Substitutions in an antibody Fv designed against cytochrome b5

The target was eumetazoan cytochrome b5: MSGEKKIITLAELQEHDTAKSLWIAINNHVYDITKFLDEHPGGEEVLLDQAGQRATEAFEDVGHSNEARELMKDYHIGELAKDDHEGGYEPQTSSCKLS

The starting Fv, with each chain numbered sequentially, was: VH: QVQLVQSGAEVKKPGASVKVSCKASGYTFTDPKISWVRQAPGQGLEWMGVIGPGNGAKYAQKLQGRVTMTTDTSTSTAYMELRSLRSDDTAVYYCARKIRLSGFVWGQGTTVTVSS VL: DIQMTQSPSSLSASVGDRVTITCRASEDAILELSWYQQKPGKAPKLLIYAIDKLQTGVPSRFSGSGSGTDFTLTISSLQPEDFATYYCQQSEDGTTFGQGTKLEIK

Predicted structure:
């Protein structure tokens, strides 16, 4: 995670659910993926159904490679506010987990 | 895939309230953001508002003060309550969810009839 | 608010005809434009999403096109089961529907 990233509430996340501004949260980290599919054709189209939402289950159920996880780092913009964390799902990759 | 199943038809008198439920299911459905749309007999589709778990609700201006939308995330159910019913509130009420940044998946509809 | 103006209000056509229905937005640069088919007593059925993308299970005779403010639904060869009312929808800023087009098959 980046030291310059902001804290994002679920309410703010949900404002970004359109083709012109598309955010998702995975493991309590927020990504701006508005341009992702244009820059990576054949990428993670299944995540479009999770626009503006906490998408950890959808992301992890696909079983993404280490390369996919590295690509997502370029789109990272912040972290979910602690009150909005997905507490019950996080059996995660250990290197990025905060809570 | 997401499925939306609504409560059954209602007959109400003017001045009463109605509360329609919409139960969502699907493996990719975690933070529901549910829109409500109604359709009076022989008329077009009218957006009523939208409710999400962290965002509260946004209502069509025409319905401000008469409508309340809520969710129960433990049961994946959204609710729409319309108060102070009038005869022109007679309609089919749909819940719906936006998919793929465009377009709705619709519930089957709930007919609400308001008559004396 | 984005207004969606749909035309015509109704039309009649024969099996095999090419039919077009148009929708105009009051604001430019719409990306989230969808088309629905609705038969009496049924919920709307999604045909086209994101302007020109065909929903799974929808016959390929249906297509969408347009950009900016002007959008078109085309049925390339009309079939008897295409009798219905058709709606456009924007979902970019709130949600707004066109007023509908009733298609009658001769």
């Amino acid at each position: 995670m980046s030291g310059e990233k902001k804290i994002i509430t679920l309410a703010e996340l949900q404002e970004h659910d359109t083709a012109k501004s598309l955010w998702i949260a995975i493991n309590n980290h927020v990504y701006d993926i508005t341009k992702f599919l244009d820059e990576h054709p054949g990428g993670e189209e299944v995540l479009l159904d999770q626009a503006g939402q906490r998408a950890t289950e959808a992301f992890e159920d696909v079983g993404h490679s280490n390369e996919a996880r590295e690509l997502m780092k370029d789109y990272h913009i912040g972290e979910l506010a602690k009150d909005d964390h997905e507490g019950g799902y996080e059996p995660q990759t250990s290197s990025c987990k905060l809570s | 895939q997401v499925q939306l199943v609504q409560s059954g038809a209602e007959v109400k008198k003017p001045g009463a309230s109605v509360k329609v439920s919409c139960k969502a299911s699907g493996y990719t459905f975690t933070d529901p953001k549910i829109s409500w749309v109604r359709q009076a007999p022989g008329q077009g589709l009218e957006w009523m508002g939208v409710i999400g778990p962290g965002n509260g609700a946004k209502y069509a201006q025409k319905l401000q003060g008469r409508v309340t939308m809520t969710t129960d995330t433990s049961t994946s159910t959204a609710y729409m309550e319309l108060r102070s019913l009038r005869s022109d509130d007679t309609a089919v009420y749909y819940c719906a969810r936006k998919i793929r940044l465009s377009g709705f998946v619709w519930g089957q509809g709930t007919t609400v009839t308001v008559s004396s | 608010d984005i207004q969606m103006t749909q035309s015509p209000s109704s039309l009649s056509a024969s099996v095999g005809d090419r039919v077009t229905i148009t929708c105009r937005a009051s604001e430019d640069a719409i990306l989230e434009l969808s088309w629905y088919q609705q038969k009496p007593g049924k919920a709307p059925k999604l045909l086209i999403y994101a302007i020109d993308k065909l929903q799974t299970g929808v016959p390929s005779r249906f297509s969408g096109s347009g950009s900016g403010t002007d959008f078109t639904l085309t049925i390339s060869s009309l079939q008897p089961e295409d009798f219905a009312t058709y709606y456009c929808q924007q979902s970019e800023d709130g949600t707004t529907f066109g007023q509908g087009t009733k298609l009658e098959i001769k």

All structures and binding outcomes described here were predicted by computation, and none was measured.

The first candidate combined heavy-chain T28N and N55T with light-chain E92W, and scored below the starting design. Light-chain Glu92 had formed a salt bridge with target Lys20, whereas tryptophan only rested against that lysine, and light-chain Ala29 and Leu31 also lost contact with it. Heavy-chain Thr55 reached target Ala11, while Asn28 made no lasting contact. The looser hold on target Lys20 may have outweighed the gains, which included a salt bridge from heavy-chain Arg100 to target Asp49.

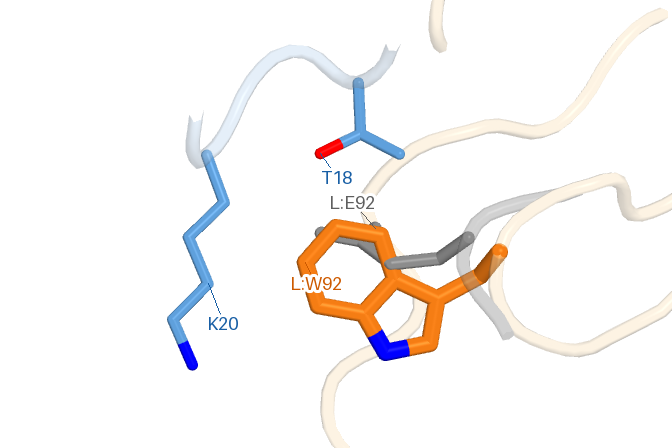
Light-chain E92W is shown near target Thr18 and Lys20, with the old side chain gray, the new one orange and target residues blue. The close-ups each come from a single predicted structure, whose polar contacts are dashed; a bond that most other predictions lack is treated as absent in the text.

Light-chain L31Y was predicted to be deleterious. Leucine had lain against target Ala19 and Lys20, but tyrosine only grazed Ala19, suggesting that the larger, rigid ring fitted this loop less well.

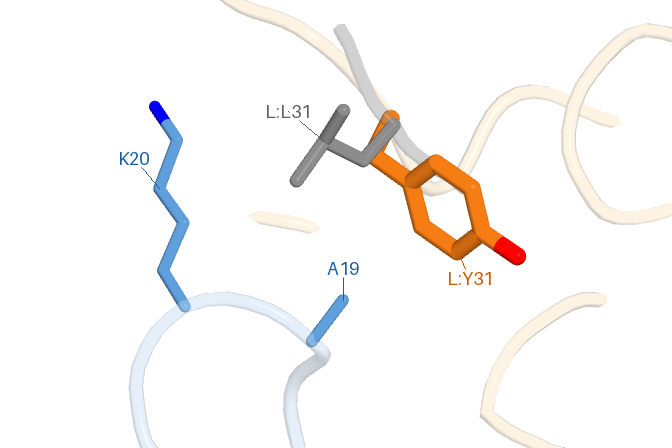
Light-chain L31Y is shown beside target Ala19 and Lys20.

Heavy-chain D31N and R100K with light-chain E32D were expected to reduce affinity. Heavy-chain Asp31 had hydrogen-bonded to target Gln53 and Arg54 and paired with the arginine's charge, while the neutral asparagine kept only marginal contact. Heavy-chain Lys100 preserved the backbone hydrogen bond to target Asp49, and light-chain Asp32 lost only the packing against target Ala19. The removal of the heavy-chain acid was therefore the likeliest cause.

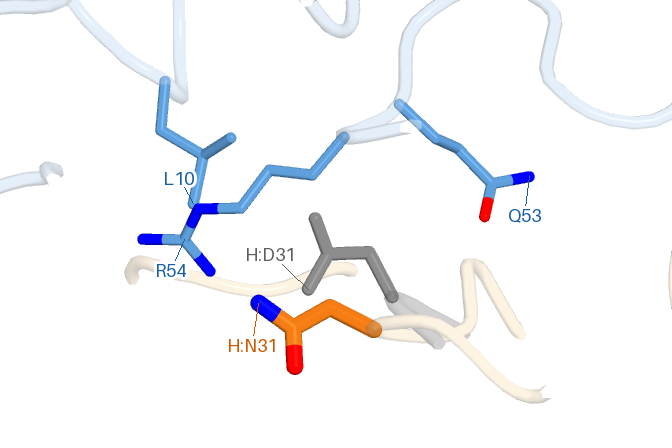
Heavy-chain D31N is shown with target Leu10, Gln53 and Arg54.

A candidate carrying heavy-chain T30S and L101S and light-chain E32M was far less likely to bind, by the model. It could not be placed reliably on the target. Heavy-chain Leu101 had covered target Thr18, Ala19, Leu22 and Leu48, a largely nonpolar patch that serine would fill poorly. Heavy-chain Thr30 and light-chain Glu32 had each hydrogen-bonded to the target backbone, so their replacement may also have contributed.

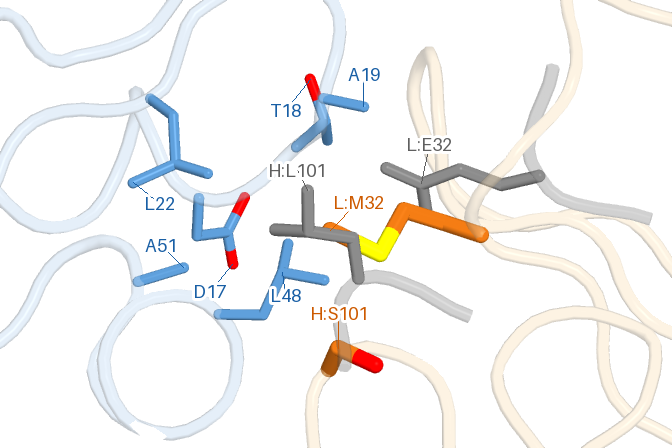
Heavy-chain L101S and light-chain E32M are shown with target Thr18, Ala19, Leu22 and Leu48.

Heavy-chain P53A was predicted to be beneficial, and this candidate replaced the starting Fv as the working design. Proline had only brushed target Gln14, whereas alanine hydrogen-bonded to it through the backbone and sat against target Leu10. The backbones of heavy-chain Asp31 and Pro32 also engaged Gln14. Replacing proline frees a backbone amide and relaxes the chain, which plausibly let both loops settle around the glutamine.

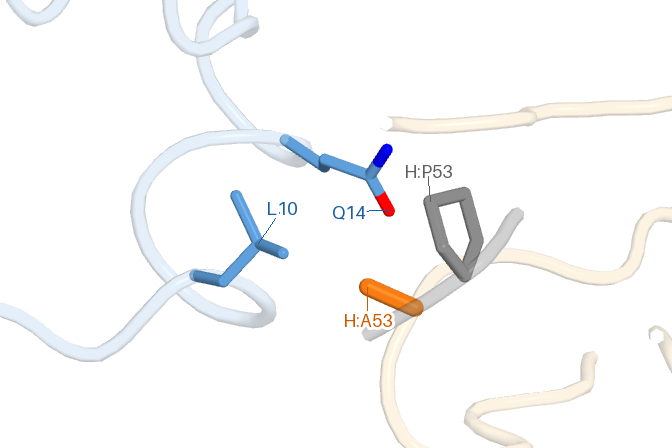
Heavy-chain P53A is shown beside target Leu10 and Gln14.

Heavy-chain A53L with R100D scored far below the working design and gave no dependable binding geometry. Leucine may have been too large for the space that alanine occupied beside target Leu10 and Gln14. Heavy-chain Arg100 had been in slight contact with target Asp49, which an aspartate could repel. The two effects could not be separated.

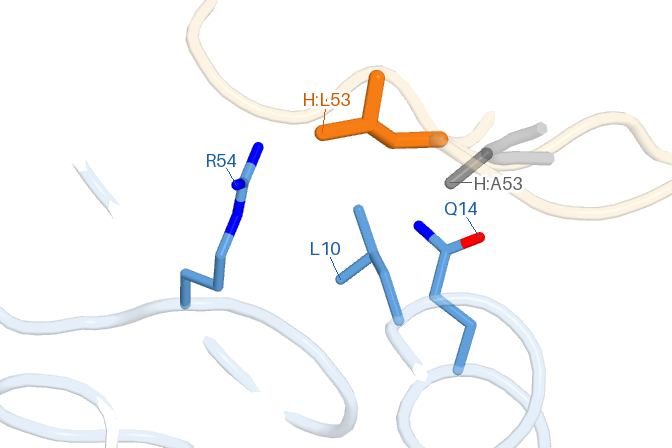
Heavy-chain A53L is shown near target Leu10, Gln14 and Arg54, with the variant laid onto the earlier design's pose.

Heavy-chain G56D was predicted to be neutral and was not kept. Glycine had made no consistent contact. The aspartate lay near the like charge of target Glu15, but this peripheral position apparently tolerated it.

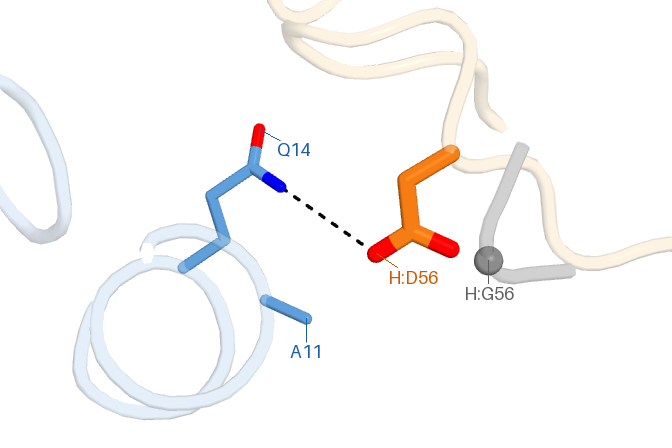
Heavy-chain G56D is shown with target Ala11 and Gln14.

Heavy-chain T30R and P32H, together with light-chain E32D, were expected to enhance affinity, and all three entered the working design. Heavy-chain Thr30 had by now only skimmed target Arg54. The longer arginine, despite approaching that like charge, formed a salt bridge with target Asp84, lay against Leu10 and made a backbone hydrogen bond to Gln14. Heavy-chain His32 exchanged proline's backbone bond to target Gln14 for packing and a hydrogen bond with Gln53. Light-chain Asp32 kept its hydrogen bond to target Ala19, and heavy-chain Lys58 and Arg100 gained salt bridges with target Glu15 and Asp49, respectively. Better charge pairing may explain the gain, although no substitution was isolated.

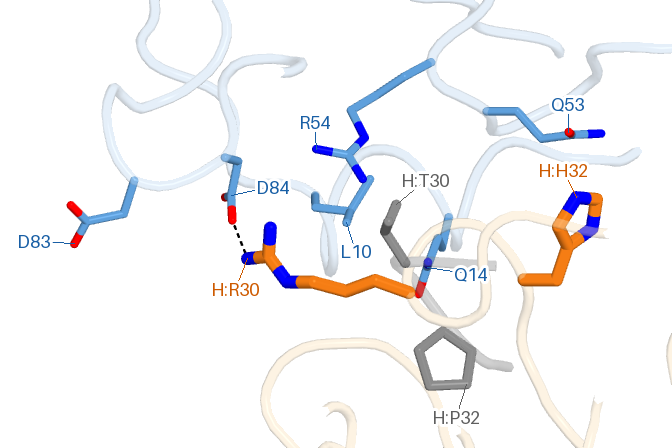
Heavy-chain T30R and P32H are shown with target Leu10, Gln14, Gln53, Arg54 and Asp84, with the old binder laid onto the new pose.

With heavy-chain R100W and light-chain D32E, the Fv was less likely to bind, by the model. Tryptophan spread across target Thr18, Leu22, Leu48, Asp49 and Ala51 but gave up the salt bridge to Asp49, and heavy-chain Leu101 lost contact with target Leu22. Light-chain Glu32 made the same contacts as aspartate. The extra nonpolar surface thus seemed a poor exchange for the charge pair.

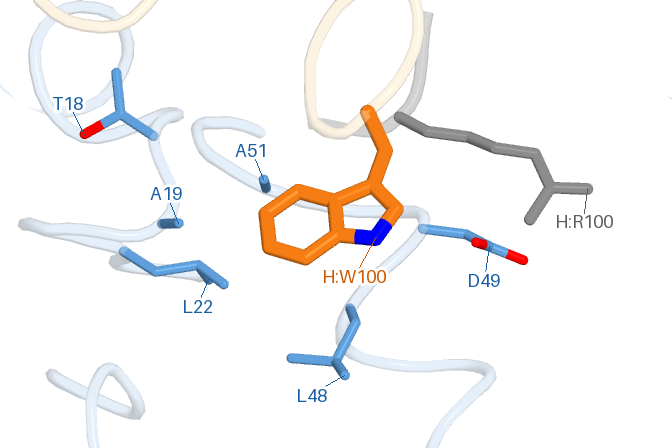
Heavy-chain R100W is shown with target Thr18, Leu22, Leu48, Asp49 and Ala51.

Heavy-chain R100E plus light-chain L31N was predicted to be strongly deleterious, and no reliable complex emerged. Glutamate would place a negative charge where arginine had paired with target Asp49. Asparagine would put a polar group where leucine had met target Ala19 and Lys20. Either change could have been responsible.

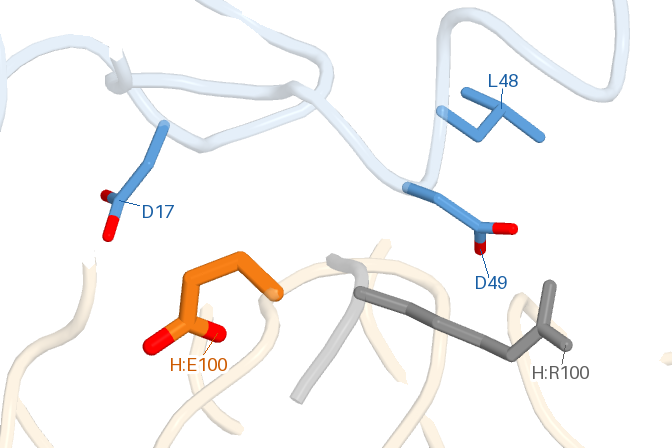
Heavy-chain R100E is shown near target Asp17, Leu48 and Asp49.

The pairing of heavy-chain R100I and light-chain D32T scored far below the working design. Isoleucine contacted target Asp17 and Ala51 but could not form the salt bridge to Asp49. Threonine lost both the packing against target Thr18 and the hydrogen bond to the Ala19 backbone. Hydrogen bonds from heavy-chain Lys98 to target Asp17 and from light-chain Ala29 to target Lys20 also disappeared, suggesting that contact had loosened along the whole loop.

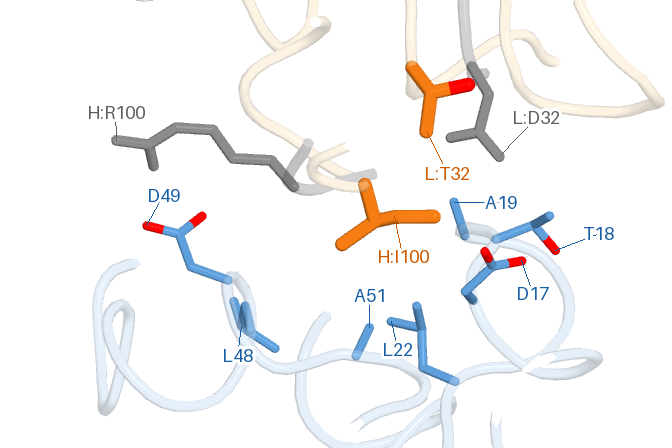
Heavy-chain R100I and light-chain D32T are shown with target Asp17, Thr18, Ala19, Asp49 and Ala51.

Heavy-chain K98F and L101N with light-chain L31Q were expected to reduce affinity sharply. Heavy-chain Lys98 had held target Asp17 by a salt bridge and a hydrogen bond to its backbone, and phenylalanine supplied neither. The polar replacements for the two leucines lost the packing around target Thr18, Ala19, Lys20 and Leu22. The Fv shifted on the target, probably because charged and nonpolar anchors were removed together.

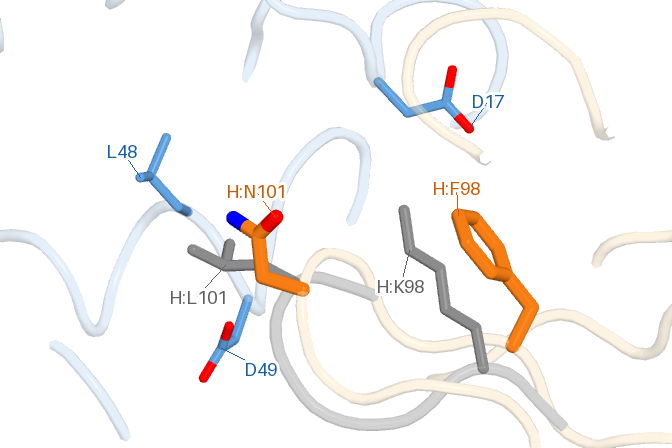
Heavy-chain L101N and K98F are shown with target Asp17, Leu48 and Asp49, with the old binder laid onto the new pose.

A candidate with heavy-chain S102G and light-chain A29L was more likely to bind, by the model, and became the working design. Neither new residue made sustained contact, and the backbone hydrogen bond from light-chain Ala29 to target Lys20 was lost, so direct contacts did not explain the result. The effect may have come through loop shape. Light-chain Ile30 now lay against target Ala19 and Lys20, and light-chain Tyr49 hydrogen-bonded to target Glu45, although heavy-chain Lys98 and Leu101 and light-chain Leu31 lost some packing.

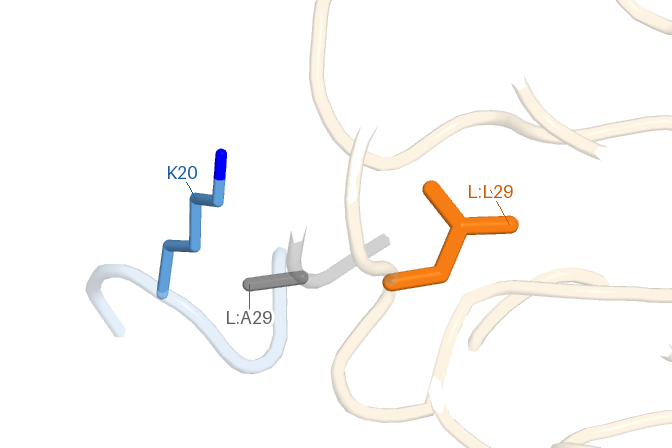
Light-chain A29L is shown near target Lys20.

Heavy-chain D31S and H32Q together were predicted to be deleterious. Serine retained the backbone hydrogen bond to target Gln14 but lacked the salt bridge to Arg54, and glutamine only grazed target Gln53, where the histidine ring had rested. Neighboring heavy-chain Arg30 also lost its contacts with target Leu10 and Gln14, suggesting that these loop residues supported one another.

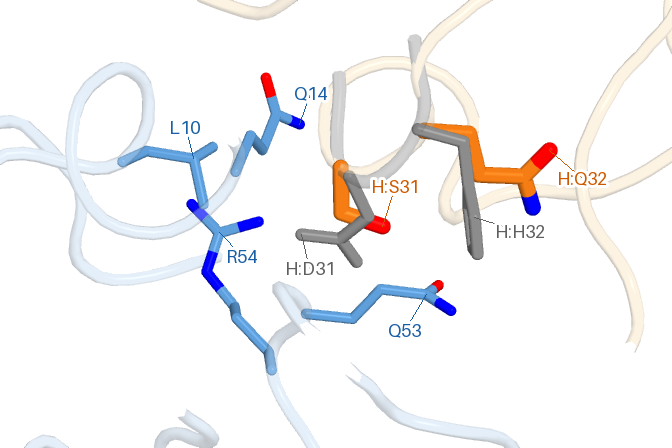
Heavy-chain D31S and H32Q are shown with target Leu10, Gln14, Gln53 and Arg54.

Heavy-chain D31Q alone scored below the working design. Glutamine kept the backbone bond to target Gln14 and lay against Arg54 without pairing with its charge. At target Glu45, a salt bridge from light-chain Lys53 replaced the hydrogen bond from light-chain Tyr49. Taken with the asparagine and serine candidates, this result pointed to the negative charge as the useful feature of heavy-chain Asp31.

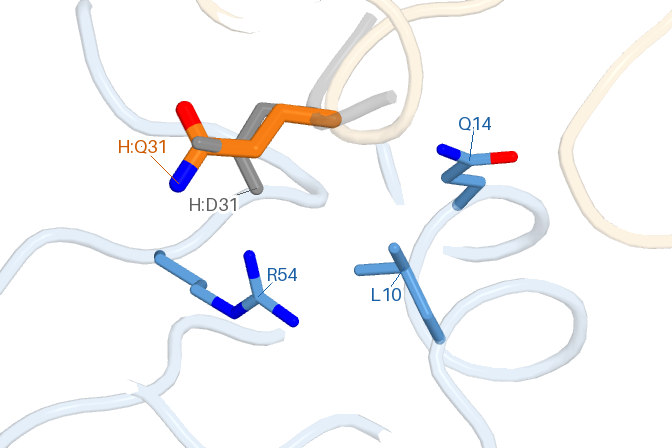
Heavy-chain D31Q is shown with target Leu10, Gln14 and Arg54.

Heavy-chain R30T and A53P, combined with light-chain E92L, were expected to reduce affinity. Threonine kept the backbone bond to target Gln14 but lost the Asp84 salt bridge and the Leu10 contact. Proline gave up alanine's packing against target Leu10 and Ala11 and its bond to Gln14. Light-chain Leu92 added contact with target Ala19 while keeping Lys20, so the heavy-chain reversions were the more probable cause.

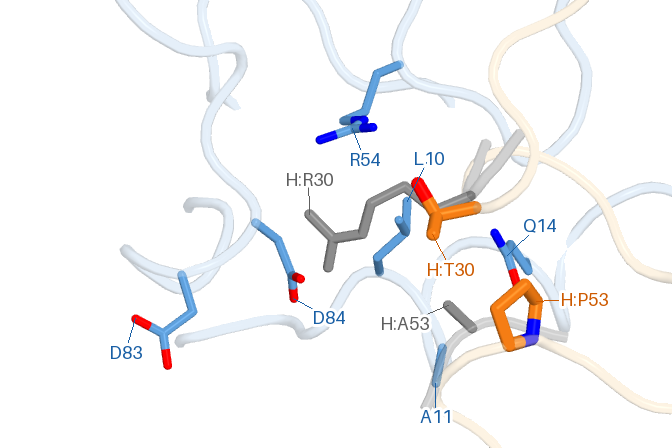
Heavy-chain R30T and A53P are shown with target Leu10, Ala11, Gln14 and Asp84.

Heavy-chain G52T with light-chain S91L left the Fv less likely to bind, by the model. Both positions made only marginal contact before and after, which offered little explanation. Heavy-chain Ala53 no longer rested against target Ala11, perhaps because added bulk displaced its loop.

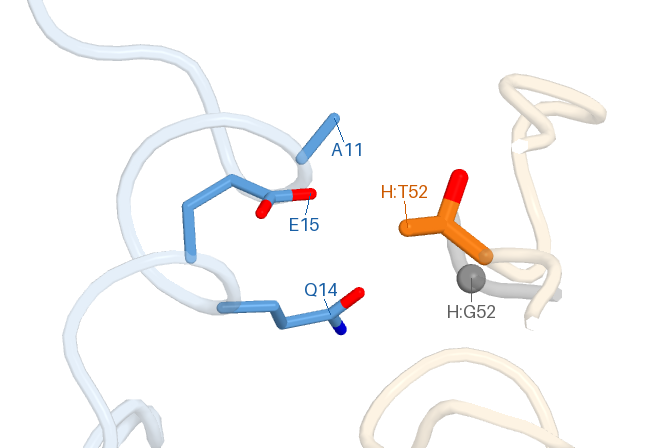
Heavy-chain G52T is shown near target Ala11, Gln14 and Glu15.

Light-chain I30V scored about level with the working design and was not carried forward. The shorter valine kept contact with target Ala19 but not Lys20, while light-chain Lys53 came against target Glu45. Either branched side chain appeared adequate here.

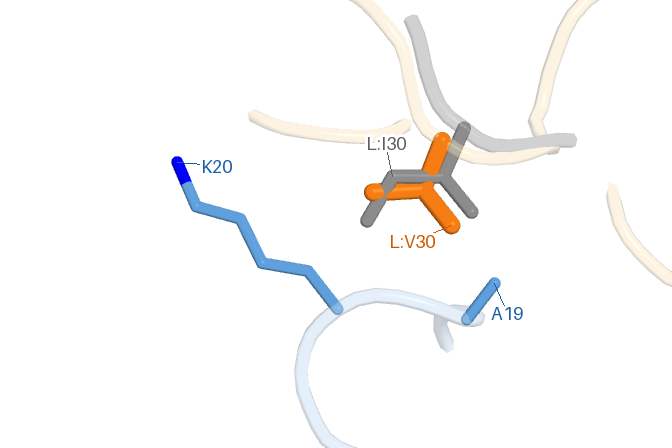
Light-chain I30V is shown beside target Ala19 and Lys20.

The best design overall carried heavy-chain T30R, P32H, P53A and S102G and light-chain A29L and E32D. It scored far above the starting Fv, and its interface was predicted with confidence. Its sequence was: VH: QVQLVQSGAEVKKPGASVKVSCKASGYTFRDHKISWVRQAPGQGLEWMGVIGAGNGAKYAQKLQGRVTMTTDTSTSTAYMELRSLRSDDTAVYYCARKIRLGGFVWGQGTTVTVSS VL: DIQMTQSPSSLSASVGDRVTITCRASEDLILDLSWYQQKPGKAPKLLIYAIDKLQTGVPSRFSGSGSGTDFTLTISSLQPEDFATYYCQQSEDGTTFGQGTKLEIK

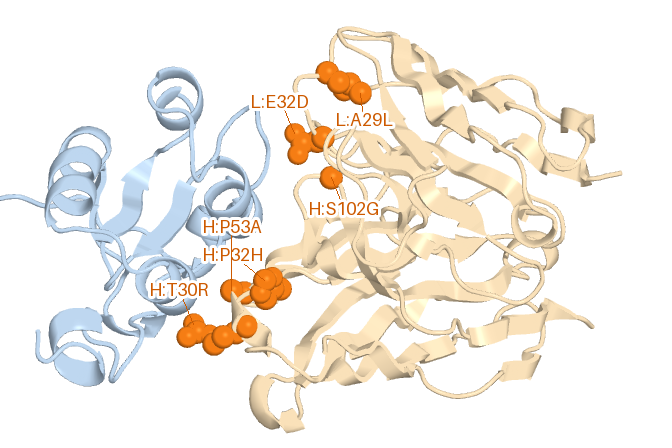
The whole final complex is shown with the target pale blue, the binder pale orange and the side chains that differ from the start as orange spheres.

The predictions favored a binder that matched the target's charges: heavy-chain Arg30 opposite target Asp84, heavy-chain Lys33 and Lys98 opposite target Asp17, heavy-chain Arg100 opposite target Asp49, and heavy-chain Asp31 opposite target Arg54. Around target Leu10, Ala11 and Gln14, they favored backbone hydrogen bonds to the glutamine and a small, non-proline residue at heavy-chain position 53, with the ring of heavy-chain His32 nearby against target Gln53. The target loop from Thr18 to Lys20 and the adjacent Leu48 were best served by aliphatic side chains at heavy-chain position 101 and light-chain positions 30 and 31, together with an acid at light-chain position 32 to accept a hydrogen bond from the target backbone.

The predictions disfavored a neutral residue at heavy-chain position 31, proline at heavy-chain position 53 and tyrosine at light-chain position 31, each supported by a single substitution. On the less certain evidence of combined substitutions, they also disfavored acidic or hydrophobic residues at heavy-chain position 100, loss of heavy-chain Lys98, added bulk at heavy-chain positions 52 and 53, and polar replacements for the interface leucines.